# A helical minibinder against the tRNA-binding domain of phenylalanine–tRNA ligase

The target is the tRNA-binding domain of the phenylalanine–tRNA ligase beta subunit from *Xylella fastidiosa*.

Target sequence: GEALDLILVARIVNVVPHPESDLLQICQVDVAQDTLLQIVCGASNVRPGLVVPLALLGAKIGALTIKSTTLRGIESNGMLCSAKELGLDTEASGLMELPEDAPIGTPLA

Starting minibinder, 92 residues: METRAERRRRKAEEIVKDYRNILHEMDEEVEERVRELKRELREAEEGGGGDPEELRREIAALRKILNILDAFIFSVPQFAMWLELILKELDQ

Predicted starting complex, target first:
């Protein structure tokens, strides 16, 4: 459906610690568009180069609709997803790692 | 006309929204207190009243609470998906 069209294959380009959180990292994420998306993430396997699902603003993750948020002055404009959050696995933790050659910017479909 | 399944889903969306909003409200309250303590710390360091070391300890403790709230806030999407899966079982 339309909600799944808003979950794209994306690549993490840059990761820096959130200055006001011990748990969160600030990611710059490529979805094959002119600019990178800034996403705040707390997953343990966040790293540059990783290919993961990205839920754009308006995407539905179960009963949640993804919105822009700001935590301590740092804006987050989407969500990097685990397989659990996508309903694909009940036991895996951390971001869903996709093949390195997955086509960036396309629907996860 | 809304079916039982549609009503359950609408209620689930409301629950997730309320949970997320409460967590963000709690986070904002703790952030406000941290800002207040940081102002007090600056005043103490500039020769005003107060104990800089005690203020630093309080700020550090509140930052730990913020880390816990951050963890809960970032768990909301998983909760939303688990709720959705449970509701789908009811629809079968």
């Amino acid at each position: 459906g339309e909600a799944l069209d808003l979950i794209l294959v994306a690549r993490i380009v840059n990761v820096v610690p959130h200055p006001e959180s011990d748990l969160l990292q600030i990611c710059q994420v490529d979805v094959a568009q002119d600019t990178l998306l800034q996403i705040v993430c707390g997953a343990s396997n966040v790293r540059p180069g990783l290919v993961v699902p990205l839920a754009l603003l308006g995407a539905k993750i179960g009963a949640l609709t993804i919105k822009s948020t700001t935590l301590r002055g740092i804006e987050s404009n989407g969500m990097l997803c685990s397989a659990k959050e996508l309903g694909l696995d009940t036991e895996a933790s951390g971001l869903m790692e996709l093949p390195e050659d997955a086509p960036i910017g396309t629907p996860l479909a | 006309m809304e079916t039982r399944a549609e009503r359950r889903r609408r209620k689930a969306e409301e629950i997730v929204k309320d949970y997320r909003n409460i967590l963000h409200e709690m986070d904002e309250e703790v952030e406000e207190r941290v800002r207040e303590l940081k102002r007090e710390l600056r005043e103490a360091e500039e020769g005003g009243g107060g104990d800089p070391e005690e203020l630093r300890r309080e700020i550090a403790a509140l930052r730990k609470i913020l880390n816990i709230l951050d963890a809960f806030i970032f768990s909301v999407p998983q909760f939303a998906m688990w709720l959705e899966l449970i509701l789908k079982e009811l629809d079968q």

The site combines nonpolar strand residues of the target, including Leu24, Val40, Ile61, Leu64 and Leu71, with polar loops around Asp22 and Arg72, a loop at Gly62 and Ala63, and a helical stretch from Lys84 to Leu86. The binder meets this surface with two helices.

All structures and binding effects described here come from computational prediction, not from laboratory measurement. Each variant is made from, and compared with, the incumbent, meaning the best design so far.

## The first helix beside target Ala63

The first variant changes binder Glu13 to Asp, and in the model this appears to impair binding severely. Glu13 rests against target Ala63, whereas the variant cannot be placed on the target with confidence. Aspartate keeps the charge but is one methylene shorter, so reach may matter here.

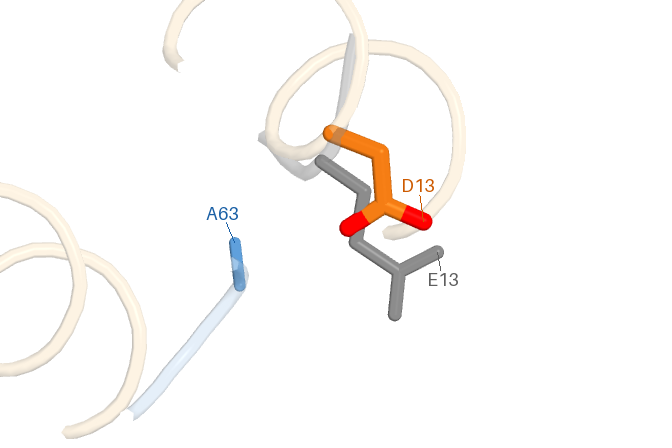
Binder Glu13 to Asp beside target Ala63, with the old side chain in gray, the new one in orange and target residues in blue. These views use one predicted model apiece and draw its polar contacts as dashes; only those that persist from model to model count as bonds in the text.

With Glu13 to Lys, predicted engagement of the target wanes sharply, and again no reliable pose emerges. Lysine is long enough to reach but carries the opposite charge. Taken together, the two mutations suggest that this position needs both length and acidity, although the contact with target Ala63 does not explain a charge preference.

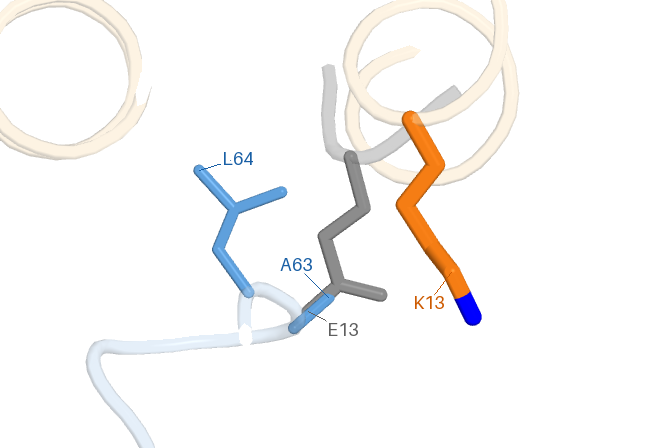
Binder Glu13 to Lys, with target Ala63 and Leu64.

Where Arg9 to Glu, Glu13 to Asp and Arg20 to Leu are made together, the binder's computed affinity falls steeply. In the incumbent, Arg9 only grazes target Gly62, and Arg20 brushes target Leu64 and Thr69. The variant has no trustworthy pose to compare. Since Asp13 is damaging by itself, we learn little about either arginine.

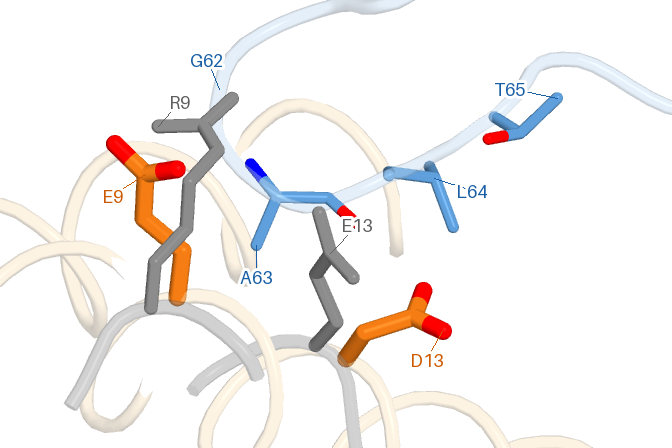
Binder Glu13 to Asp and Arg9 to Glu, with target Gly62, Ala63, Leu64 and Thr65.

## Along the second helix

My read on binder Pro77 to Met is a large predicted loss in affinity. Pro77 nestles against target Leu64, Met79 and Glu85, and with methionine the model finds no convincing arrangement. Both residues are nonpolar, so shape is the likelier issue: a compact ring may fit where a long chain cannot.

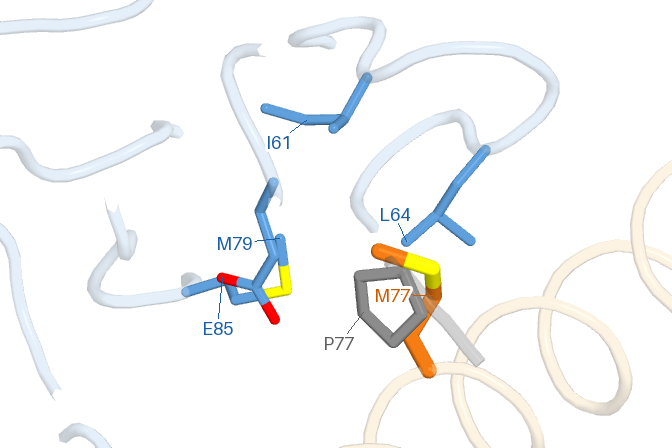
Binder Pro77 to Met, with target Ile61, Leu64, Met79 and Glu85.

Modeled next are Arg63 to Asn, Ala80 to Gln and Leu85 to Pro, which together appear to weaken binding greatly. In the incumbent, Ala80 lies against target Ala63 and Leu64 and shares a backbone-to-backbone hydrogen bond with Ala63. Binder Arg63 only skims target Glu20 and Ser21, as binder Leu85 does target Gly87. The variant's placement is uncertain. Glutamine could crowd the close backbone approach and proline could disturb the helix, but these effects cannot be separated.

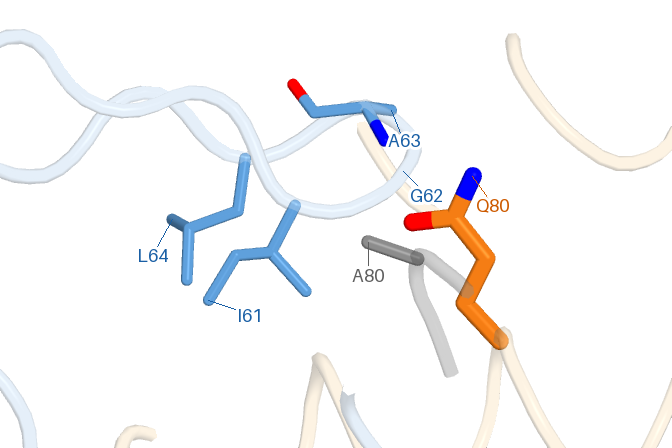
Binder Ala80 to Gln, with target Ile61, Gly62, Ala63 and Leu64.

Engagement by the Asn67 to Tyr variant is predicted to drop heavily. Binder Asn67 touches target Asp22 and Leu23, hydrogen bonding to both the backbone and the side chain of Asp22. Tyrosine leaves no dependable pose, plausibly because its bulky ring cannot reproduce the short-range bonding of a small amide.

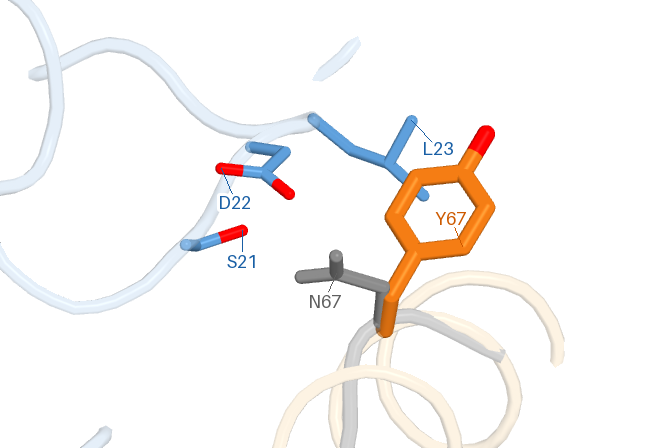
Binder Asn67 to Tyr, laid onto the incumbent's pose, with target Ser21, Asp22 and Leu23.

## Around target Lys67 and Lys84

Where binder Lys17 becomes Glu, predicted affinity climbs. Lys17 has no steady partner, while Glu17 forms a salt bridge with target Lys67. Reversing the charge probably turns an unfavorable neighbor into an attractive one. This variant becomes the incumbent, and Glu17 is carried forward.

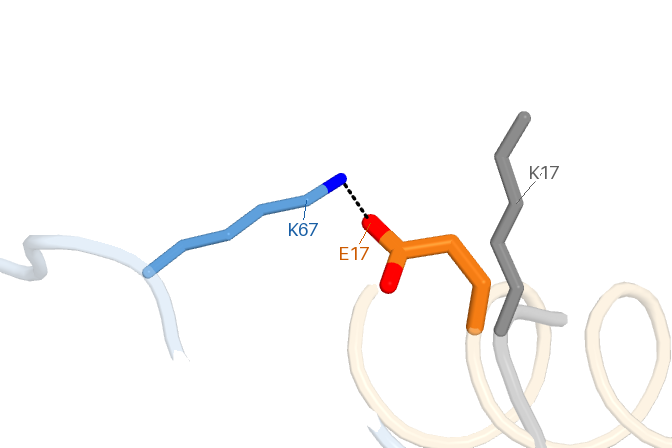
Binder Lys17 to Glu, with target Lys67.

For Pro77 to His, I read the prediction as a major loss in affinity. The proline's fit against target Leu64, Met79 and Glu85 gives way to a complex the model cannot settle. A flexible chain and an aromatic ring now fare alike, which strengthens the inference that this position needs proline's compactness or its effect on helix shape.

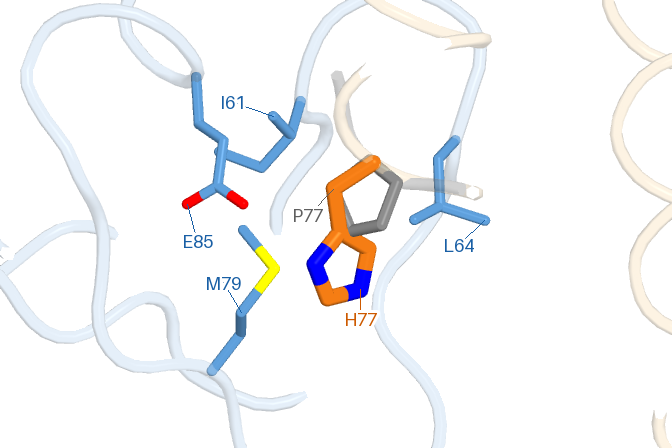
Binder Pro77 to His, with target Ile61, Leu64, Met79 and Glu85.

Here the model takes Arg9 to Met, Gln78 to Glu and Glu84 to Ala together, and binding appears to improve. Binder Met9 packs against target Ala63, where the arginine has no lasting contact. Glu78 stays against target Lys84 but gives up the glutamine's packing on target Glu85 and its hydrogen bonds to the backbone of both residues. Binder Ala84 keeps the contact with target Gly62, and binder His24 now meets target Thr69.

Added nonpolar contact, an acid beside a lysine and less charge against the glycine loop could each help, but none is tested alone. All three mutations enter the incumbent.

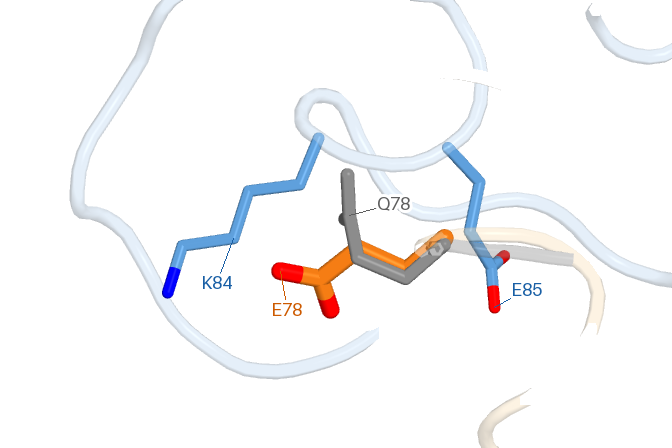
Binder Gln78 to Glu, with target Lys84 and Glu85.

## The patches at target Leu24 and Ile61

With Val16 to Ala, Asp70 to Trp and Phe74 to Trp, computed engagement falls far below the incumbent's. Binder Ala16 keeps target Ala63 but no longer reaches Leu64. Trp70 spreads over target His18, Ser21, Leu24, Leu71 and Arg72, giving up the aspartate's hydrogen bond to Ser21 and salt bridge to Arg72. Trp74 retains target Leu24 and Val40 but trades Leu71 for Cys41.

Elsewhere, binder Asn67 lets go of target Asp22, while binder Arg20 gains contacts with target Leu64, Thr65 and Lys67. The large rings may shift how the helices sit, though no single mutation can be blamed. Touching more residues need not mean fitting better.

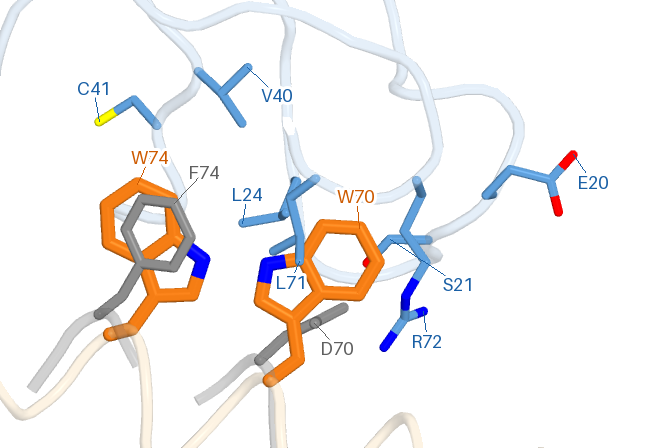
Binder Asp70 to Trp and Phe74 to Trp, with target residues including Ser21, Leu24, Val40, Cys41, Leu71 and Arg72.

Where Val16 to Met, Asp27 to Leu and Met81 to Arg are combined, expected affinity plunges. Binder Met81 spans target Ile61, Gly62, Glu85, Leu86 and Gly87. Arginine keeps only Glu85 and Gly87, adding a hydrogen bond to the backbone of target Lys84. Binder Met16 loses target Leu64, and Leu27 touches target Arg72 without the former salt bridge, although binder Glu31 now makes one with it. Putting a charge on a largely nonpolar patch is a plausible cost, but the other mutations may contribute.

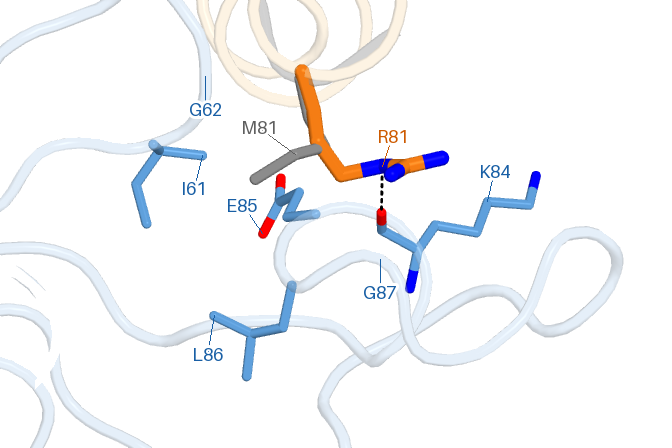
Binder Met81 to Arg, with target Ile61, Gly62 and Lys84 through Gly87.

My read on Met81 to Ile alone is a loss in predicted affinity. Isoleucine holds target Ile61 and Glu85 but misses Gly62, Leu86 and Gly87, and a new contact between binder His24 and target Leu71 does not make up the difference. Being hydrophobic seems insufficient here, and methionine's unbranched reach probably matters too.

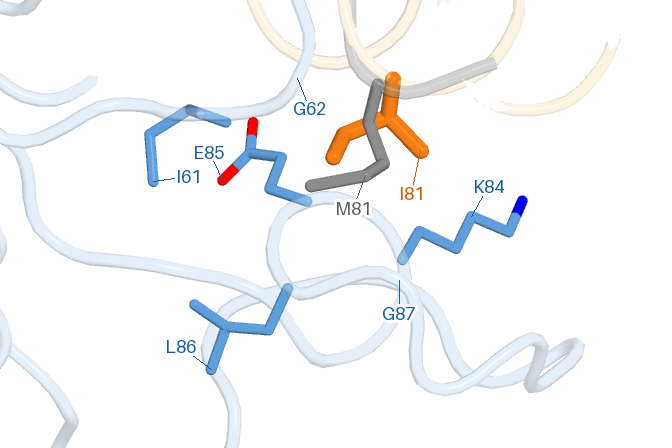
Binder Met81 to Ile, with target Ile61, Gly62 and Lys84 through Gly87.

## The target loops at Glu20, Arg72 and Ala63

What is modeled in this case is Asp70 to Ser, and it appears to leave binding about the same. The aspartate's contacts with target Ser21 and Leu24 disappear, and a hydrogen bond replaces its salt bridge to target Arg72. The backbone of binder Leu66 also bonds to Arg72, while binder Asn67 loses target Asp22. The gains may offset the losses, so a charge at position 70 seems dispensable. The incumbent keeps Asp70.

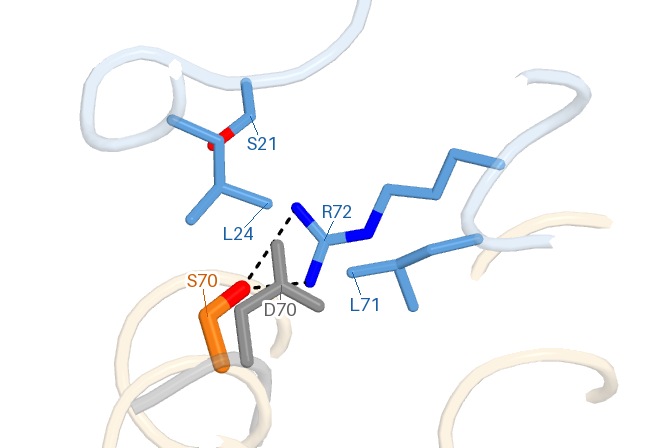
Binder Asp70 to Ser, with target Ser21, Leu24, Leu71 and Arg72.

Predicted engagement by the Arg20 to Ala variant persists essentially unchanged. Binder Arg20 makes only glancing contact with target Leu64, Lys67 and Thr69, and alanine makes none that lasts. The long side chain apparently contributes little, and the incumbent stands.

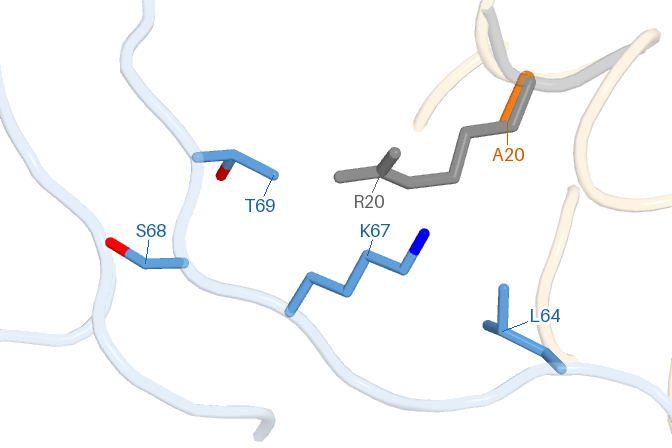
Binder Arg20 to Ala, with target Leu64, Lys67, Ser68 and Thr69.

Where binder Glu31 becomes Gly, modeled affinity rises. Glu31 lies against target Arg72, which glycine scarcely reaches, so the local contact does not explain the gain. Elsewhere, binder Arg35 forms a salt bridge with target Glu20, and binder His24 packs against target Leu71. Removing the glutamate may free Arg35, one helical turn away, or let the helix settle differently. Gly31 joins the incumbent.

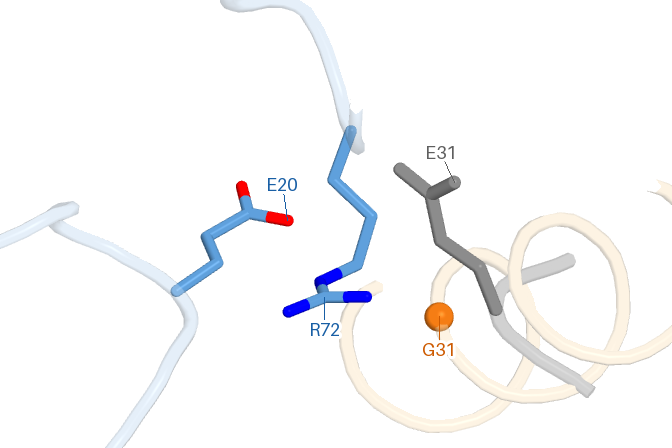
Binder Glu31 to Gly, with target Glu20 and Arg72.

I read Ala80 to Val as a large loss in computed affinity. Binder Val80 still touches target Leu64 but loses both the packing and the backbone hydrogen bond with target Ala63. Contacts gained by binder Met9, Arg20 and Glu28, with target Ala63, Leu64 and Arg72 respectively, do not compensate. The branched side chain probably holds the backbones apart, a size limit consistent with the earlier variant containing Gln80.

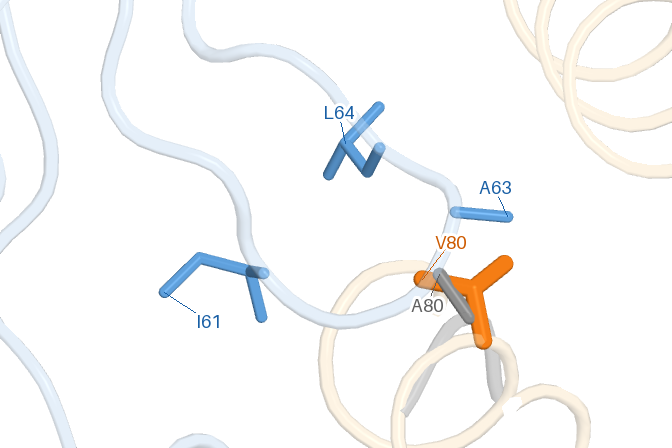
Binder Ala80 to Val, with target Ile61, Ala63 and Leu64.

## The whole interface

The best design of the series carries Arg9 to Met, Lys17 to Glu, Glu31 to Gly, Gln78 to Glu and Glu84 to Ala. It is predicted to bind far better than the start, and its interface is modeled with confidence.

Its sequence: METRAERRMRKAEEIVEDYRNILHEMDEEVGERVRELKRELREAEEGGGGDPEELRREIAALRKILNILDAFIFSVPEFAMWLALILKELDQ

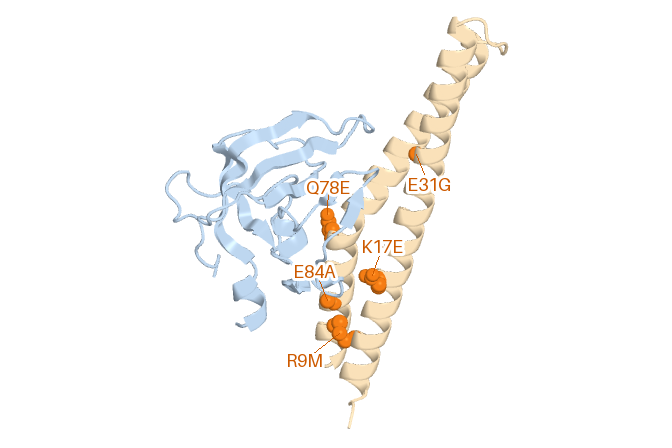
The whole final complex, with the target in pale blue, the binder in pale orange and side chains that differ from the start as orange spheres.

The predictions favor a closely fitted nonpolar face on the binder's second helix: compact Pro77 against target Leu64 and Met79, small Ala80 allowing the backbone bond to target Ala63, and long Met81 reaching from target Ile61 to Gly87. Binder Phe74 covers target Leu24, Val40, Cys41 and Leu71, and Val16 on the first helix meets target Ala63 and Leu64, though neither is varied alone.

Around that face, they favor matched polar partners. Binder Asn67 offers a small amide to target Asp22, and Glu17 pairs with target Lys67. In the final model Glu13 forms a salt bridge with target Lys60, which may explain its need for both length and negative charge. Binder Asp27 and Asp70 pair with target Arg72, while binder Arg35 and Arg63 pair with target Glu20 and Asp22. Serine is tolerated at binder position 70, as is alanine at 20.

The changes the predictions disfavor in the binder are added bulk at positions 67, 77 and 80, a shorter branched residue at 81, and a shortened or positive side chain at 13.